# Mutations at the interface of a minibinder and a zinc ribbon protein

The target is a putative zinc ribbon domain-containing protein from bacteria.

Target sequence: MEKQFCQSCGMPMDTPELFGTNADGSKNEDYCTYCFKDGKFTQDVTMDEMIDVCLEHLDEFNKDSEKKVTADEAKTMMKEYFPTLKRWKK

Starting minibinder sequence: NEKMKRKIHIVVAMEFTQLEMLLKKMEDEKIKKEMEERGLAIFAEIHKLMFEGKDLKKVLKKYRKKMNKLLEELSKLVKEEQKRNGKPPQ

In silico complex, binder last:
């Protein structure tokens, strides 16, 4: 079974409802609906800016979890992982 | 409910980042395949519940409980594998 992960944020896309949309309305199989709509990224940001956006939600993420992730741990993981995704490759 | 959908999106992206980083550290290909399949199955179940109109707060809580257990199990397996291969756990 071929697995599909959003090449912007890394989330799985297991059904076409999660696929982003191209400018012509067709499904984009590289990016999810939260990251890519109407042929454009929903956030026009650098990788570091995207990581900062995720870090802004870290406190809320940790409130719902007994296991806390520090800002340094989250930043390190994203800086290592995101460059493997198509959007963030040089 | 758009705020809750955005929160779910961020949580899924962050937890799958953690999963993929742990999978990279794991050398045993059978364990890697099994653990990634479990993570994808957990996402698929939770995604189905979201489409069925279930309470999104309860769906997110259920998702995080299952994923955090999986991540804890995988973290232990990685440390045990590193110890067997002569690499000190840190």
């Amino acid at each position: 079974m071929e697995k599909q992960f959003c090449q912007s944020c890394g989330m799985p896309m297991d059904t076409p409802e999660l696929f982003g949309t191209n400018a012509d309305g067709s499904k984009n199989e590289d990016y999810c609906t939260y990251c890519f709509k109407d042929g454009k990224f929903t956030q026009d940001v650098t990788m570091d800016e995207m990581i900062d956006v995720c870090l802004e939600h870290l406190d809320e993420f940790n409130k719902d979890s007994e296991k806390k992730v520090t800002a340094d741990e989250a930043k390190t993981m994203m800086k290592e992982y995101f460059p493997t995704l198509k959007r963030w490759k040089k | 409910n758009e705020k809750m959908k955005r929160k779910i999106h961020i949580v899924v992206a962050m937890e799958f980042t953690q999963l993929e980083m742990l999978l990279k550290k794991m050398e045993d290909e059978k364990i890697k395949k099994e653990m990634e399949e479990r993570g994808l199955a957990i996402f698929a179940e939770i995604h189905k519940l979201m489409f069925e109109g279930k309470d999104l707060k309860k769906v997110l809580k259920k998702y995080r409980k299952k994923m955090n257990k999986l991540l804890e199990e995988l973290s232990k397996l990685v440390k045990e594998e590193q110890k067997r291969n002569g690499k000190p756990p840190q």

All structures and binding outcomes described here come from computation, and none is an experimental measurement.

## Binder helix 1 at target F61 and C9

The binder mutation E15M gives a large predicted gain over the starting design. Both glutamate and methionine lie against target F61, but methionine offers the aromatic ring an uncharged surface. It also removes a negative charge near the acidic target residues E60 and D64, which may explain the gain. Elsewhere, binder I10 reaches target C54 and binder V11 and L60 meet target E60, while binder K7 loses its salt bridge to that glutamate. This mutant becomes the parent, the design on which further mutations are made.

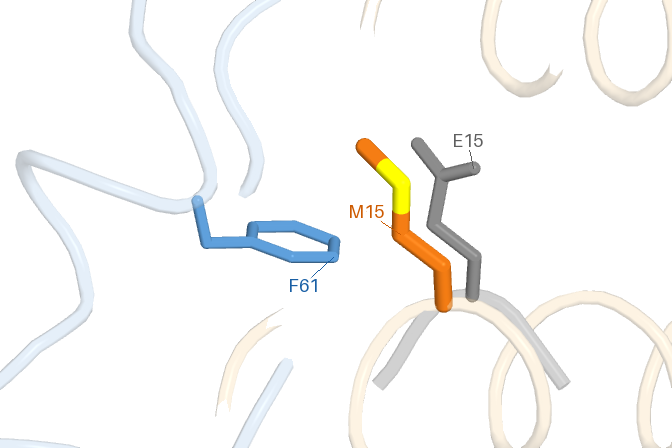
E15M beside target F61, with the old side chain in gray, the new one in orange and the target in blue. The close-ups each come from a single predicted structure, whose polar contacts are dashed; only those that persist from model to model count as bonds in the text.

A13L ranks about level with the parent and is not kept. Alanine at this helix 1 position touches target C9, and leucine extends the contact to target C54 and F82. The surroundings suit a nonpolar side chain, but touching more of them brings no predicted benefit in this case.

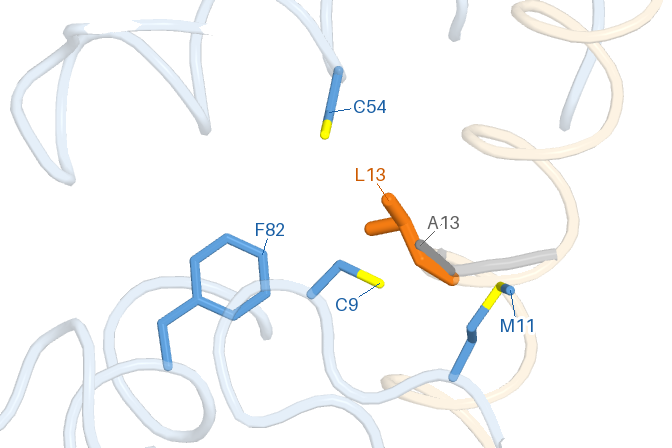
A13L with target C9, M11, C54 and F82.

## Binder helices 2 and 3 at the target loops

K61R is predicted to be harmless but no help, so the parent is unchanged. The helix 3 lysine only grazes target D64, whereas arginine forms a salt bridge with it. Charged groups give up favorable interactions with water when they pair, which may offset the value of the bridge.

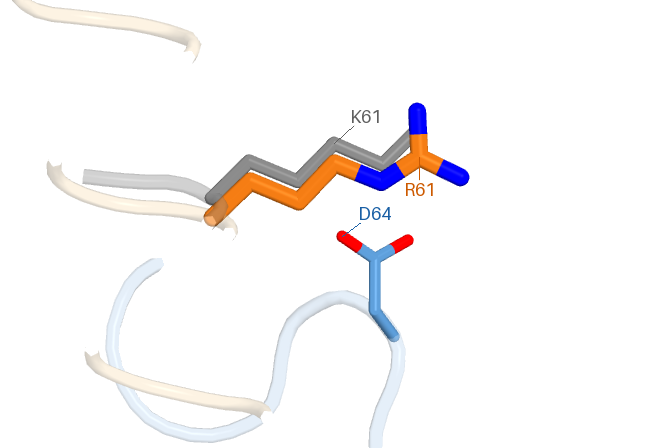
K61R with target D64.

The predicted effect of F43L is negative, and phenylalanine stays. From helix 2, its ring spans target P12, D14 and L18. Leucine retains only P12, and nearby binder L40 loses its contact with target F5. The smaller side chain appears unable to cover a patch that suits a broad, flat ring.

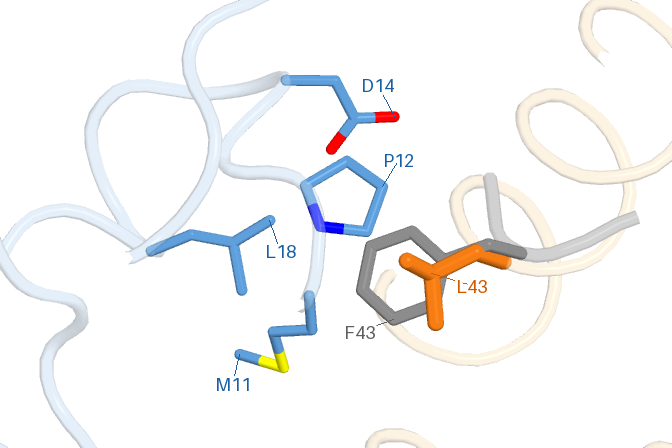
F43L with target M11, P12, D14 and L18.

## Binder helix 1 around target C54

M14Y is much less likely to bind, by the model, and is dropped. Methionine contacts target C54 and F61. Tyrosine keeps F61 but trades C54 for target A74 and M78, while binder M15 loses target F61 and binder T17 loses target M78. A rigid ring with a polar hydroxyl probably fits this nonpolar site poorly and displaces its neighbors on the helix.

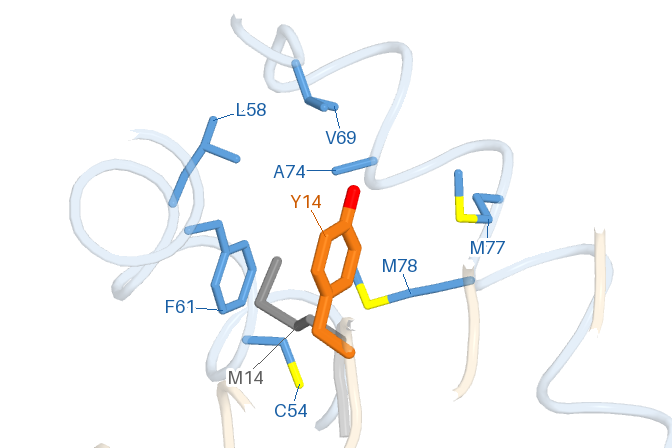
M14Y among target C54, L58, F61, A74 and M78.

M14L, at the same position, produces neither a predicted gain nor a loss, and the parent keeps methionine. Leucine preserves the contacts with target C54 and F61 and adds target M78. Tyrosine also reaches M78, so that contact does not separate the two outcomes. The comparison suggests that the site accepts medium-sized nonpolar side chains of more than one shape.

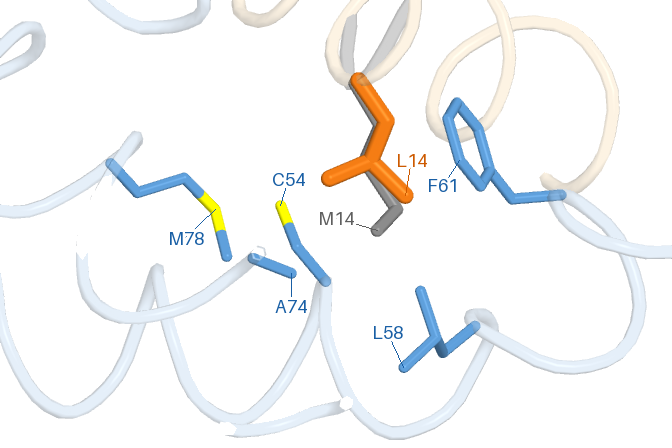
M14L among target C54, L58, F61, A74 and M78.

A13V is predicted to be helpful, making A13V/E15M the parent. Valine keeps alanine's contact with target C9 and adds target F82, while binder M14 gains target L58 and binder F43 gains target M11. Reaching F82 cannot be the whole explanation, because leucine at position 13 does so without benefit. The more compact valine may fill the available space while letting the adjacent side chains settle against the target.

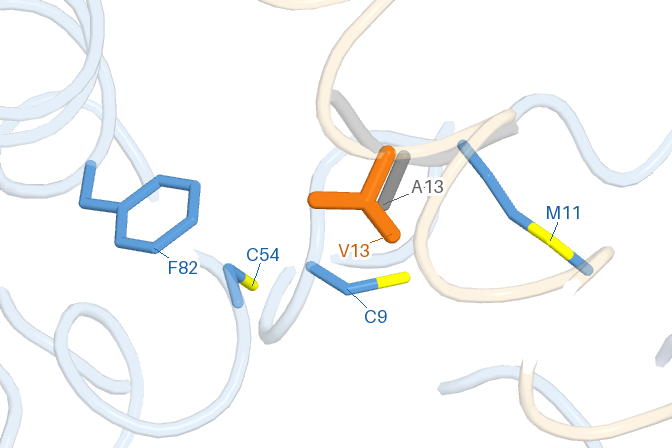
A13V with target C9, M11, C54 and F82.

I10P brings a large predicted loss and is not carried forward. Proline touches the same target residues as isoleucine, C54 and H57, but contacts shift farther along helix 1. Binder V12 and F16 lose target M11 and F5, respectively, and the salt bridge from binder K24 to target E80 disappears, although binder V13 and M14 gain contacts. Proline lacks the backbone NH needed for helical hydrogen bonding, so a distorted helix is the likely cause.

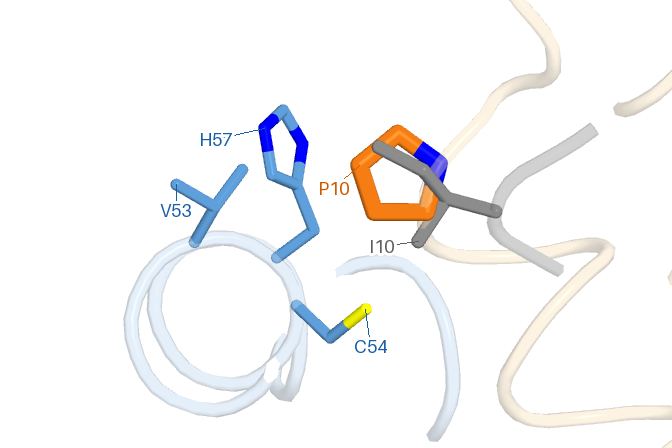
I10P with target V53, C54 and H57.

## The polar margins of the interface

A44R has no appreciable predicted effect, and alanine is retained. On helix 2, alanine scarcely reaches target D14, whereas arginine rests against it and forms a salt bridge. Binder E37 also pairs with target K3. As with K61R, additional charge pairs at the edge of the interface seem to be worth little.

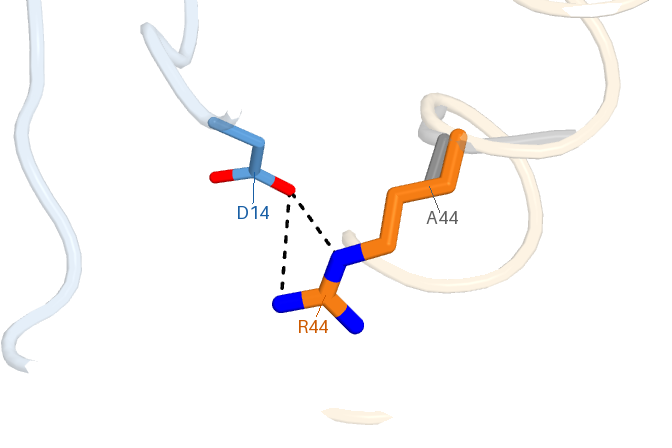
A44R with target D14.

The charge reversal R6E ranks alongside the parent and is set aside. Near the start of helix 1, arginine makes only glancing contact with target Q43 and V53, and glutamate is similarly marginal at target H57. Binder M14 loses target L58, and binder E72 is no longer close to the like-charged target E66. Position 6 is probably too loosely engaged for its charge to matter.

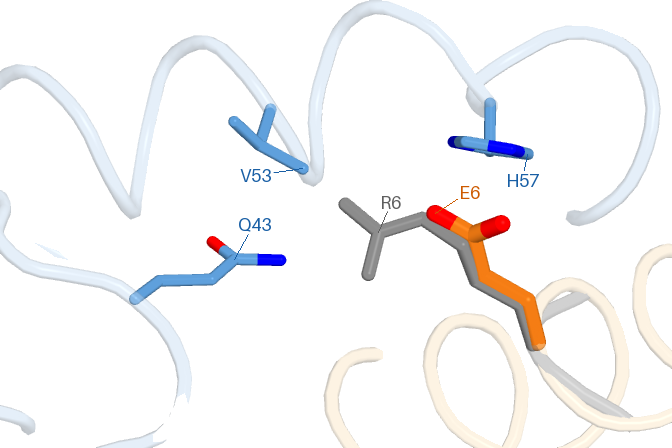
R6E with target Q43, V53 and H57.

Another charge reversal, K33E, is predicted to be harmless, with no gain to carry forward. Neither lysine nor glutamate at this helix 2 position makes a persistent contact with the target, which is consistent with the unchanged ranking.

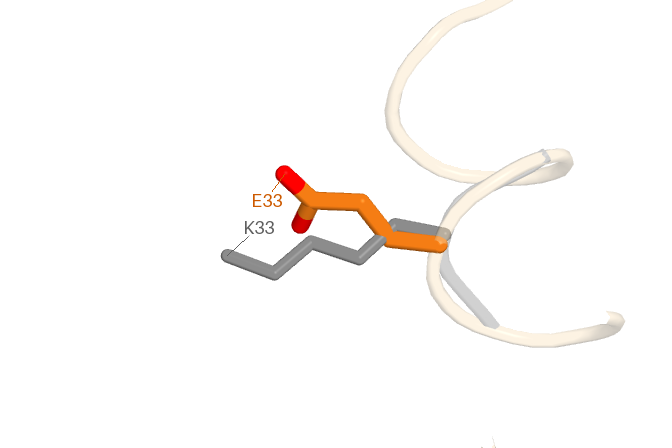
K33E, with no target residue near enough to be drawn.

R64Y ranks lower than the parent, so arginine stays. From helix 3, the arginine forms salt bridges with target E60 and D64, donates hydrogen bonds to the backbone of target E60 and K63, and lies along K63. Tyrosine holds no lasting contact with the target, and binder L60 also parts from target E60. This network probably anchors helix 3 to the acidic stretch of the target, a role that a neutral ring does not fill.

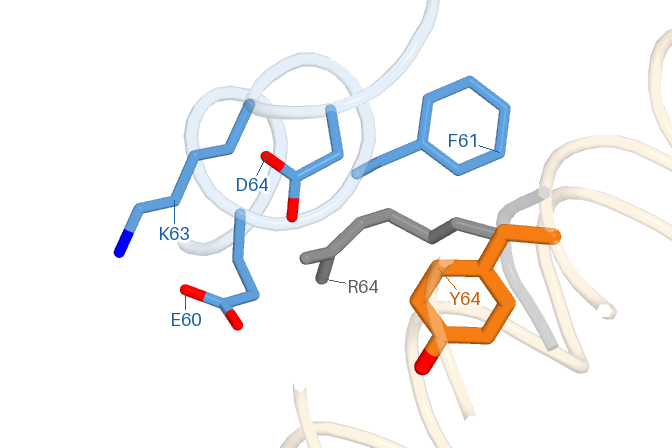
R64Y with target E60, F61, K63 and D64.

## Contacts near target Y81, D14 and F61

By the model, E20F is about as likely to bind as the parent, and it is not adopted. The helix 1 glutamate lies against target Y81, and phenylalanine keeps that contact while reaching target F5. However, binder V12 and F43 both lose target M11. The added aromatic contact may be canceled by looser packing nearby.

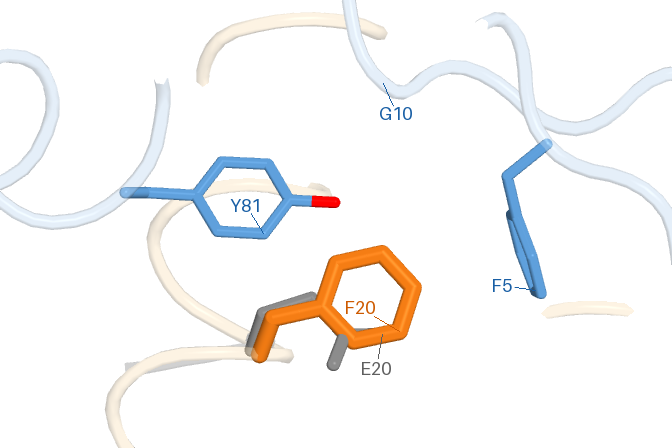
E20F with target F5, G10 and Y81.

T17L is predicted to be very harmful, and the parent keeps threonine. Both side chains contact target M77, M78 and Y81, so the differences appear elsewhere on helix 1. Binder I10, V11 and V13 lose target C54, E60 and F82, respectively, while binder F16 gains target G10 and Y81 and binder Q18 gains target V69. The pattern suggests that the larger leucine acts as a wedge, tilting the earlier turns of the helix away from the target.

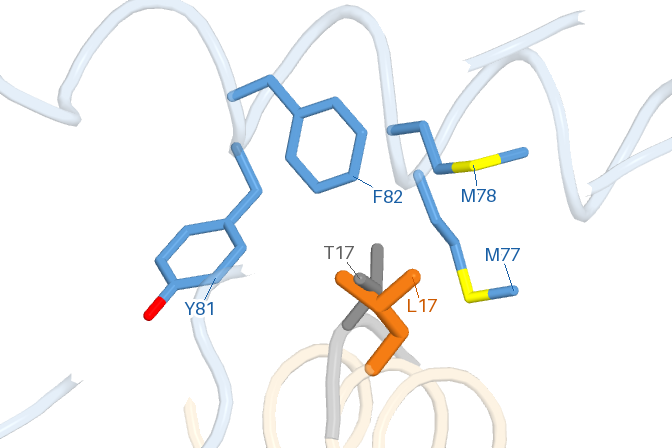
T17L with target M77, M78, Y81 and F82.

The predicted effect of A44Q is neutral, leaving the parent as it is. Glutamine lies against target D14 and hydrogen bonds to it, where alanine hardly makes contact. Since arginine at this position is also without effect, a polar interaction with D14 seems to offer little beyond what water already provides.

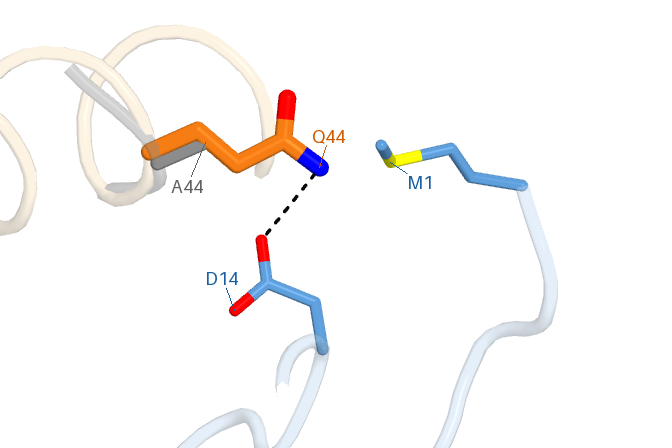
A44Q with target M1 and D14.

M15K ranks higher than the parent and replaces it. Like methionine, lysine lies against target F61, and it adds a hydrogen bond to that residue's backbone. On helix 3, binder N68 gains a hydrogen bond to the backbone of target D64 and a contact with target S65, while binder R64 loses its hydrogen bond to the backbone of target E60. Binder M14 also reaches target M78. Glutamate, methionine and lysine all touch F61, yet the ranking rises from negative to neutral to positive, suggesting that the charge of the side chain matters in this acidic neighborhood.

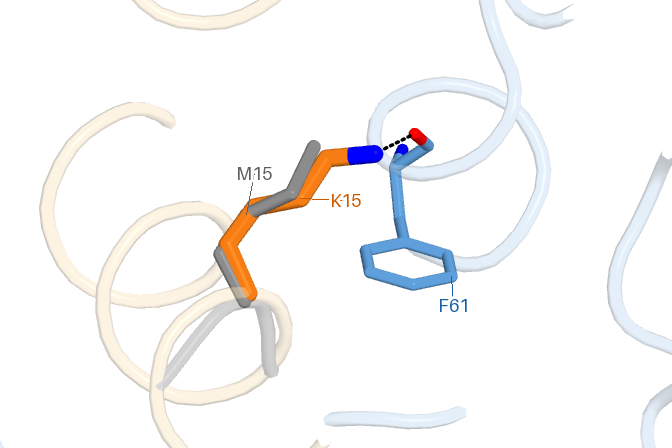
M15K beside target F61.

## The interface as a whole

The best design is A13V/E15K relative to the starting sequence. It ranks far higher than the start, and its interface is predicted with confidence.

Final minibinder sequence: NEKMKRKIHIVVVMKFTQLEMLLKKMEDEKIKKEMEERGLAIFAEIHKLMFEGKDLKKVLKKYRKKMNKLLEELSKLVKEEQKRNGKPPQ

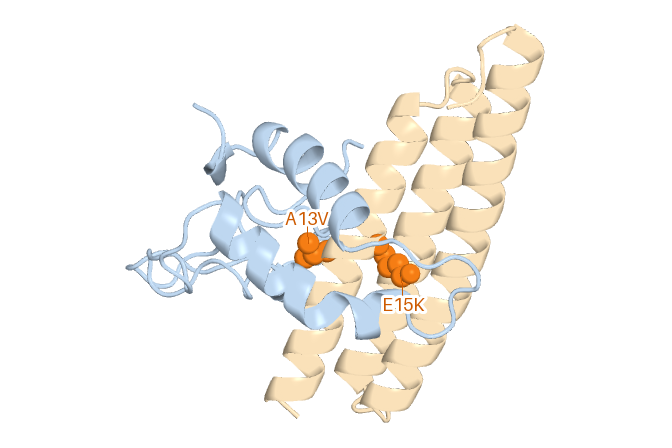
The final complex, with the target in pale blue, the binder in pale orange and the side chains changed by A13V/E15K as orange spheres.

The predictions favor an unbroken helix 1 whose side chains match the space on the target's largely nonpolar face. On the binder, this means isoleucine at position 10 against target C54 and H57, valine at 13 against target C9 and F82, methionine or leucine at 14 against target C54, F61 and M78, and a small residue such as threonine at 17 against target M77, M78 and Y81. Position 15 does best with lysine, which can both lie along target F61 and hydrogen bond to its backbone. On the other helices, the favored residues are phenylalanine at 43, covering target P12, D14 and L18, and arginine at 64, bridging target E60 and D64.

The predictions disfavor proline at binder position 10, a bulky polar ring at 14, an acidic residue at 15, enlargement to leucine at 17, a smaller side chain at 43 and loss of the arginine network at 64. They are largely indifferent to the charge reversals at 6 and 33, an aromatic ring at 20 and added polar contacts at 44 and 61. For this target, predicted binding appears to depend more on the size and charge of the side chains at the main contact positions than on adding contacts around them.